Biochemist: The target is the UPF0173 metal-dependent hydrolase TK0141: MVKVKFLGHAAFLIEGSKKILIDPFLSGNPKAAVKPEEVEADLILVTHAHGDHIGDAIEIARRSGAKIVAMYDIANYISQKASDVETIGMNYGPTTIDGVFIVQVPAWHSSSDGVHNIGNPCGYIVKLDGVTIYHAGDTFVFGDMALFNELYGPIDVALLPIGGHFTMGPREAAKAVELLKPRKVVPMHYNTWPPIAQDPEEFKRLVGDKAEVVILQPGEELEL

The starting minibinder is: SDENENFEAETLSELLTRLFEMVERKVKSGKMSKKRAERIQTLHMLMIETHKPTAESMNEILELLRNGQYDEAERLMRRILQ

This is the structural model for those sequences.
């Protein structure tokens, strides 16, 4: 069985034969379900370099011995900050790491350290123990999302931002569900701070019958 | 000197969490308006997203907020974001 645990904002822990942590912003996250020292991982996946996503990746990797997977330039950025952490740079292509299928897919966003652009943003499609999971990172909706389902689907669960302002809001994310055709969708990246306040029930109404919307509170999990 | 400074310095992680909690407490107690809290939390979000917080800057902001110097805290946060 694979468990998908929402840790708050965009942070997720996927547990099966491996522990895969995505976008582990926990320190300073007002919705964090756990502290960084309470999380262990085999792999840490970073969608982009913004502080509310890369978060505590280095600290958790140091303590757990996890490998950090990121876009090539972001992996180099991490290596320069933490030469004692193992990084794996990818660039919009599939690979298998420690028996886990991972592909970085496009995302329409930015990636920076607040001064310079640092690599490109991505989403992740992960296949673990027969379960396919899409974490969109931060993005707008775009037509090529249909390719993700065509190439790597069926997607068992999609983790989609609905906050608006910096990402898709509920309307755009509901259109993304039509393109991705996931079995389940978990909204994320909303209600962490006032500018991204949203009603997840509105997103659920907009999605309708196209997928099962599972609204998780931080600390809750979905079993697949 | 502050007792925290005499025994143990707080990490950046702890300071980030304290800012959010302090603002929530001040709103709950009526010491800070909801509208000002929303502005401060928005600035805090932007600082995190853009990697601006340091232990030094967070300690300065927290001290201003603790003392009720809310306009000064907001101006400092906006200056850091520039």
């Amino acid at each position: 069985m694979v468990k998908v645990k929402f840790l708050g904002h965009a942070a997720f822990l996927i547990e099966g034969s491996k522990k895969i942590l995505i976008d582990p912003f926990l320190s300073g996250n007002p919705k964090a379900a756990v502290k960084p020292e309470e999380v262990e991982a085999d792999l840490i996946l970073v969608t982009h370099a913004h502080g509310d996503h890369i978060g505590d990746a280095i600290e958790i990797a140091r303590r757990s011995g996890a490998k950090i997977v990121a876009m090539y330039d972001i992996a180099n950025y991490i290596s320069q900050k933490a030469s004692d952490v193992e990084t794996i740079g990818m660039n919009y292509g599939p690979t298998t790491i420690d028996g886990v299928f991972i592909v970085q897919v496009p995302a329409w966003h930015s990636s920076s350290d607040g001064v310079h652009n640092i690599g490109n943003p991505c989403g992740y499609i992960v296949k673990l123990d027969g379960v396919t999971i899409y974490h969109a990172g931060d993005t707008f909706v775009f037509g090529d999302m249909a390719l993700f389902n065509e190439l790597y689907g069926p997607i068992d669960v999609a983790l989609l931002p609905i906050g608006g302002h910096f990402t898709m809001g509920p309307r755009e994310a509901a259109k993304a569900v039509e393109l991705l055709k996931p079995r389940k969708v978990v909204p994320m990246h909303y209600n962490t701070w006032p500018p991204i306040a949203q009603d997840p029930e509105e997103f659920k109404r907009l999605v309708g019958d196209k997928a099962e919307v599972v609204i998780l509170q931080p600390g809750e999990e979905l079993e697949l | 000197s502050d007792e925290n400074e005499n025994f143990e310095a707080e990490t950046l992680s702890e300071l980030l969490t304290r800012l959010f909690e302090m603002v929530e407490r001040k709103v709950k107690s009526g010491k800070m308006s909801k509208k000002r809290a929303e502005r401060i939390q928005t600035l805090h979000m932007l600082m995190i997203e853009t990697h601006k917080p340091t232990a030094e800057s967070m300690n300065e902001i927290l001290e201003l907020l603790r003392n009720g110097q809310y306009d000064e805290a907001e101006r400092l946060m906006r200056r850091i974001l520039q």

All structures and binding effects here are model predictions, so experiments might show something different.

Is the predicted effect of the binder replacements M45V, I48V and K52S on affinity positive, negative, or null?

Structural biologist: Strongly negative. In the starting binder, our baseline, Met45 rests against the target's Phe166, Trp193 and Pro195, Ile48 meets its Phe25 and Asp52, and Lys52 grazes its Gly114 and Val115. The mutant cannot be placed reliably. Shortening two hydrophobic side chains on helix 2 may matter, but the three effects are inseparable.

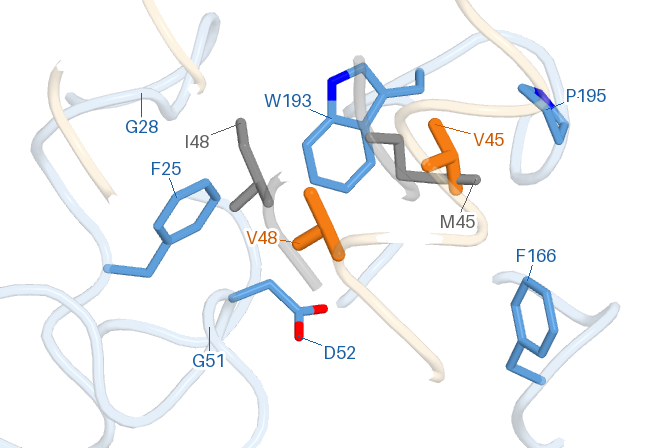
Binder replacements I48V and M45V, with old side chains gray, new ones orange, and target residues including Phe25, Phe166 and Trp193 blue. The close-ups each come from a single predicted structure, whose polar contacts are dashed; only those that persist from model to model count as bonds in the text.

Biochemist: Do E38L, Q41E and M45F push the predicted affinity up or down?

Structural biologist: Down. The binder's Glu38 and Gln41, on helix 2, lie against target Pro194, while its Met45 covers the neighboring hydrophobic patch. With all three replaced, no dependable binding arrangement emerges, so I cannot single out a cause.

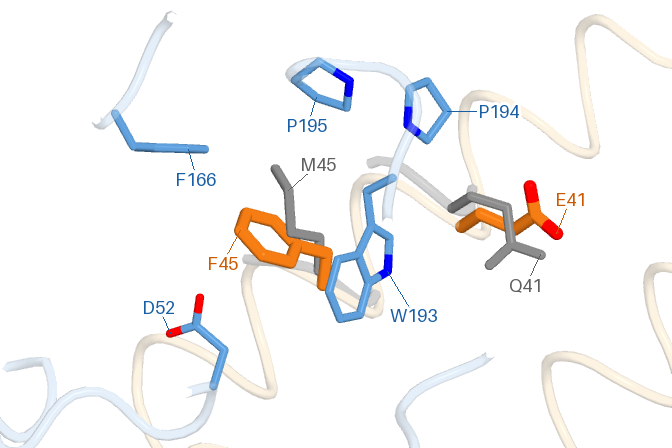
Binder replacements M45F and Q41E near target Phe166, Trp193 and Pro194.

Biochemist: Would T42N be a gain or a loss for modelled binding?

Structural biologist: A large loss. Binder Thr42, on helix 2, sits against target Pro195, and the mutant finds no convincing fit. Asparagine lacks threonine's methyl group, and its polar amide probably suits this nonpolar surface poorly.

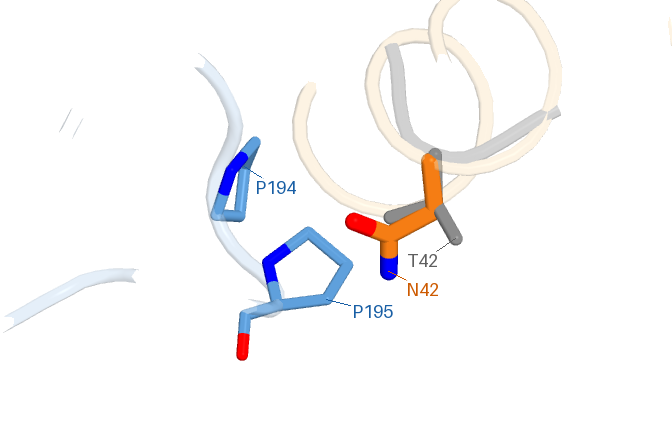
Binder replacement T42N, laid onto the baseline's pose, beside target Pro194 and Pro195.

Biochemist: Are M45E, E49D and H51M expected to make this a better or a worse binder?

Structural biologist: A far worse binder. The baseline's Glu49 forms a backbone-to-backbone hydrogen bond with target Gly51, and its His51, in the loop after helix 2, bonds to the backbone of target Ala49 and Gly51. The mutant's placement is uncertain. Losing that histidine or putting a charge at hydrophobic position 45 could each contribute.

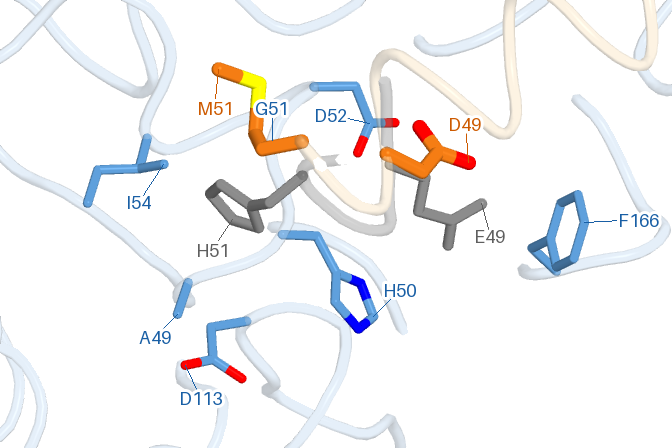
Binder replacements H51M and E49D, laid onto the baseline's pose, near target Ala49, His50 and Gly51.

Biochemist: Does the mutant with I48T and T50Q retain less predicted affinity than the baseline?

Structural biologist: No, it retains about the same. Binder Thr48 still touches target Phe25 and trades target Asp52 for Trp193. At the end of helix 2, binder Thr50 sits against target Gly114, whereas glutamine only brushes that glycine and Asp113. Both replacements may be tolerated, or they may offset each other. The baseline stays.

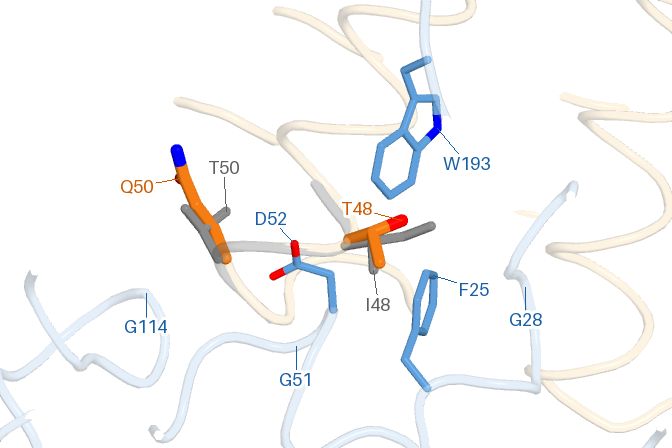
Binder replacements I48T and T50Q with target Phe25, Gly114 and Trp193.

Biochemist: Is the computed effect of T50N on affinity positive, negative, or null?

Structural biologist: Positive, so T50N joins the baseline. Binder Asn50 lies against target Gly114 just as threonine does, so the contacts don't explain the gain. Asparagine often suits the ends of helices, which might help here.

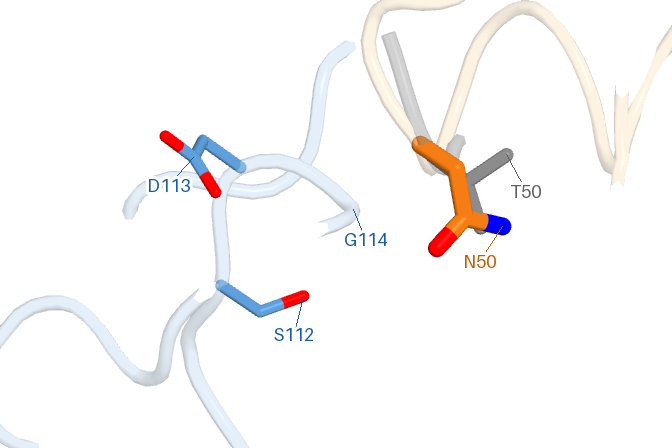
Binder replacement T50N beside target Ser112, Asp113 and Gly114.

Biochemist: Which way do F20R, E38G and Q41I push the predicted affinity, up or down?

Structural biologist: Down. On helix 1, binder Arg20 keeps phenylalanine's contact with target Pro30 and adds a hydrogen bond to the backbone of target Asn29. However, binder Gly38 and Ile41 largely give up target Pro194. Among other shifts, binder Glu49 loses its hydrogen bond to target His50. A looser helix 2 may outweigh the new contacts.

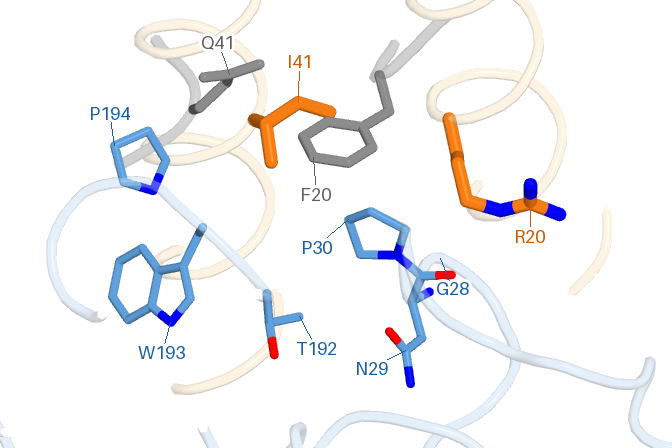
Binder replacements F20R and Q41I near target Asn29, Pro30 and Pro194.

Biochemist: Would L16A with E38D be a gain or a loss for predicted binding?

Structural biologist: A loss. Binder Ala16, on helix 1, still meets target Gly28, but offers less hydrophobic surface than leucine. Binder Asp38, shorter than glutamate, only skims target Pro194 and Pro195. Either shortening could be responsible.

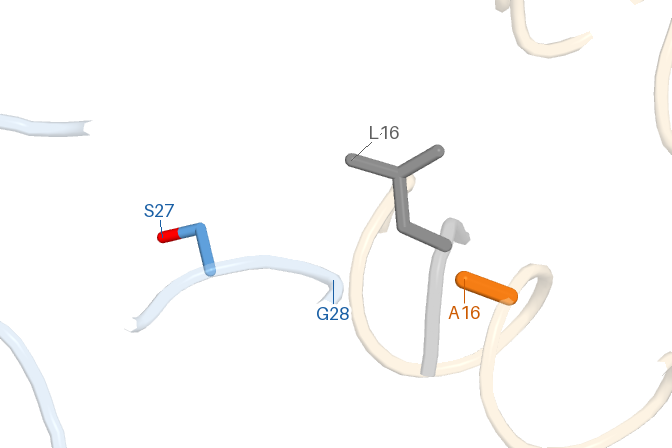
Binder replacement L16A beside target Ser27 and Gly28.

Biochemist: Is M45F alone predicted to give a better or a worse binder?

Structural biologist: Neither; it stays comparable, and the baseline keeps Met45. Methionine here contacts target Phe166 and Trp193, while phenylalanine contacts target Asp52 and Trp193. Either large hydrophobic side chain seems acceptable. That points toward E38L, Q41E or the combination in the earlier loss, although the baseline now differs.

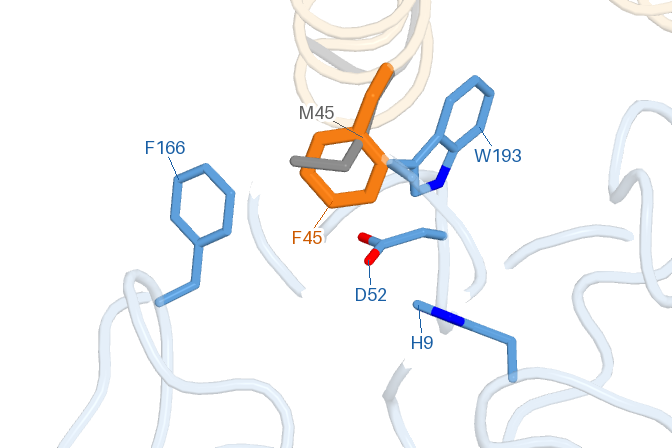
Binder replacement M45F with target Asp52, Phe166 and Trp193.

Biochemist: Does the mutant with F20Q and I48V retain less computed affinity than the baseline?

Structural biologist: Yes, it retains less. Binder Gln20 still reaches target Pro30, and binder Val48 keeps target Phe25 while adding Asp52. No lost partner explains the drop, though both replacements reduce the nonpolar surface facing those target rings.

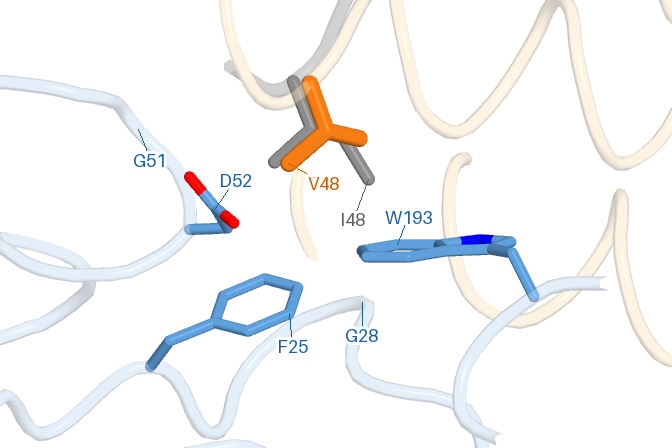
Binder replacement I48V near target Phe25 and Asp52.

Biochemist: Is the modelled effect of S13L on affinity positive, negative, or null?

Structural biologist: Negative. Binder Ser13, on helix 1, hydrogen-bonds to target Ser27. Leucine stays in contact but has no hydroxyl to make that bond. This apparently costs more than the mutant gains elsewhere, including a bond from binder Lys52 to the backbone of target Gly114.

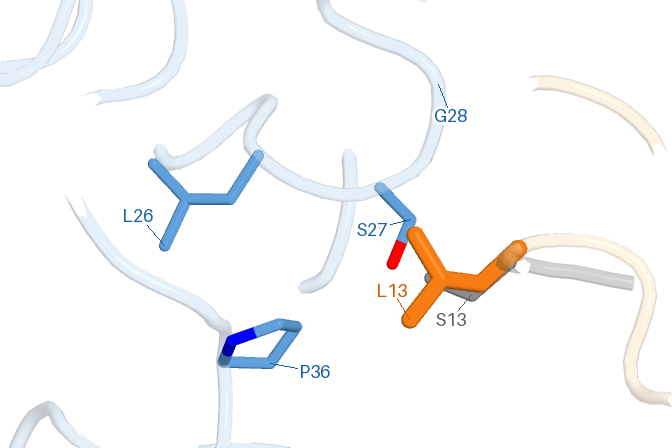
Binder replacement S13L beside target Leu26, Ser27 and Gly28.

Biochemist: Does H51G move the expected affinity up or down?

Structural biologist: Down, a long way. Binder His51 hydrogen-bonds to the backbone of target Ala49 and Gly51 and leans on target Asp113. With glycine, no trustworthy complex emerges. Removing the ring and loosening the loop probably takes away an anchor, which also fits the earlier mutant containing H51M.

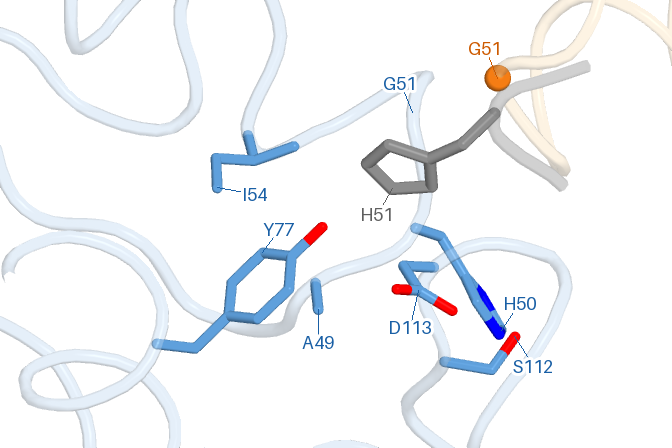
Binder replacement H51G with target Ala49, Gly51 and Asp113.

Biochemist: Would E49Y be a predicted gain or loss for binding?

Structural biologist: A gain, and the baseline takes it on. Binder Glu49 holds a negative charge close to target Asp52. Tyrosine keeps the hydrogen bonds to target His50 and Gly51 and also reaches target Phe166. Relieving repulsion and adding an aromatic contact plausibly outweigh the contacts that binder Ser13, Leu16 and Gln41 lose.

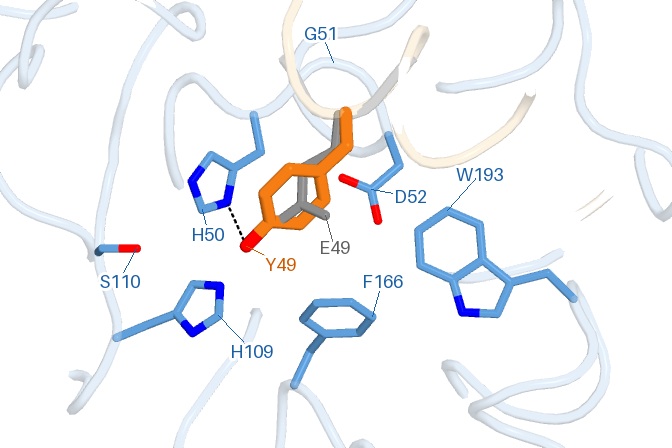
Binder replacement E49Y near target His50, Asp52 and Phe166.

Biochemist: Do T17S and F20V make a better or a worse binder in the predictions?

Structural biologist: A better binder, so both carry forward. On helix 1, binder Thr17 hardly reaches target Gly28, whereas serine hydrogen-bonds to its backbone. Binder Val20 keeps target Pro30 and adds Gly28, and binder His51 shifts its packing from target Gly51 to Tyr77. Smaller side chains may let the helix settle closer, though the credit belongs to the pair.

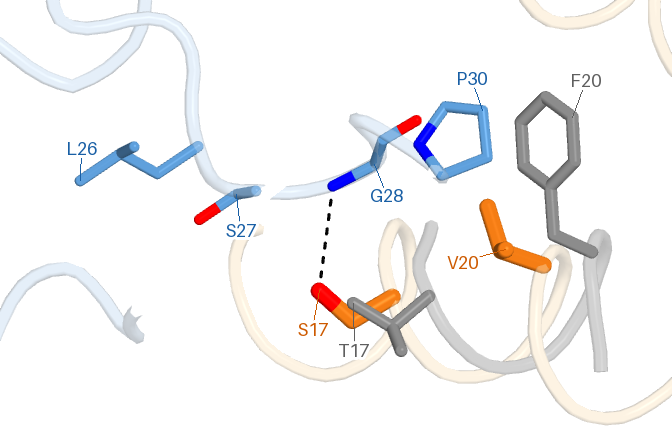
Binder replacements F20V and T17S beside target Gly28 and Pro30.

Biochemist: Does the mutant with E10M, E38D and Q41M retain less predicted affinity than the baseline?

Structural biologist: No, it holds more, and all three are kept. Binder Gln41 only grazes target Pro194, whereas methionine settles against target Pro30. Binder Asp38 preserves the Pro194 contact, and binder His44 gains a hydrogen bond to the backbone of target Gly28. Binder position 10, in a loop, makes no lasting contact either way. The new methionine-proline contact is a plausible contributor, but no mutant isolates it.

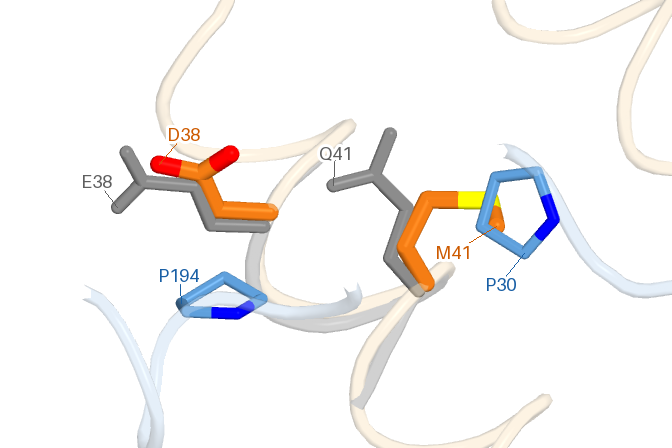
Binder replacements E38D and Q41M with target Pro30 and Pro194.

Biochemist: Which design ranks best overall?

Structural biologist: The one carrying E10M, T17S, F20V, E38D, Q41M, E49Y and T50N. It is predicted to bind far better than the start, with a confidently modelled interface. Its sequence is: SDENENFEAMTLSELLSRLVEMVERKVKSGKMSKKRADRIMTLHMLMIYNHKPTAESMNEILELLRNGQYDEAERLMRRILQ

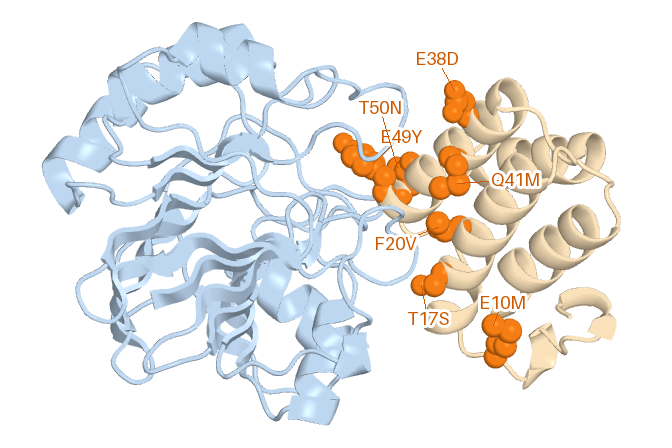
The whole final complex, with the target pale blue, the binder pale orange, and side chains that differ from the start as orange spheres.

Biochemist: So what does this target want from a binder?

Structural biologist: The predictions favor two helices that combine hydrogen bonds to the target's loops with nonpolar cover for its aromatic residues and prolines. On binder helix 1, that means small hydroxyls, Ser13 and Ser17, for target Ser27 and Gly28, alongside hydrophobic Leu16 and Val20.

On helix 2, binder Met41 covers target Pro30, and binder Asp38 meets target Pro194. The binder's Thr42, Met45, Leu46 and Ile48 cover the patch formed by target Phe25 and Trp193, with phenylalanine tolerated at position 45. Farther along, the predictions favor an uncharged aromatic at binder position 49 for target His50 and Phe166, and asparagine at 50. They especially favor keeping binder His51, which in the final design hydrogen-bonds to target Ala49 and Tyr77.

They disfavor removing that histidine, putting asparagine at binder position 42, replacing the hydroxyl at 13 with a hydrophobic group, and leaving an acid at 49 beside target Asp52. Trimming the binder's Leu16 or Met45 also looks risky, though that evidence comes only from combined replacements.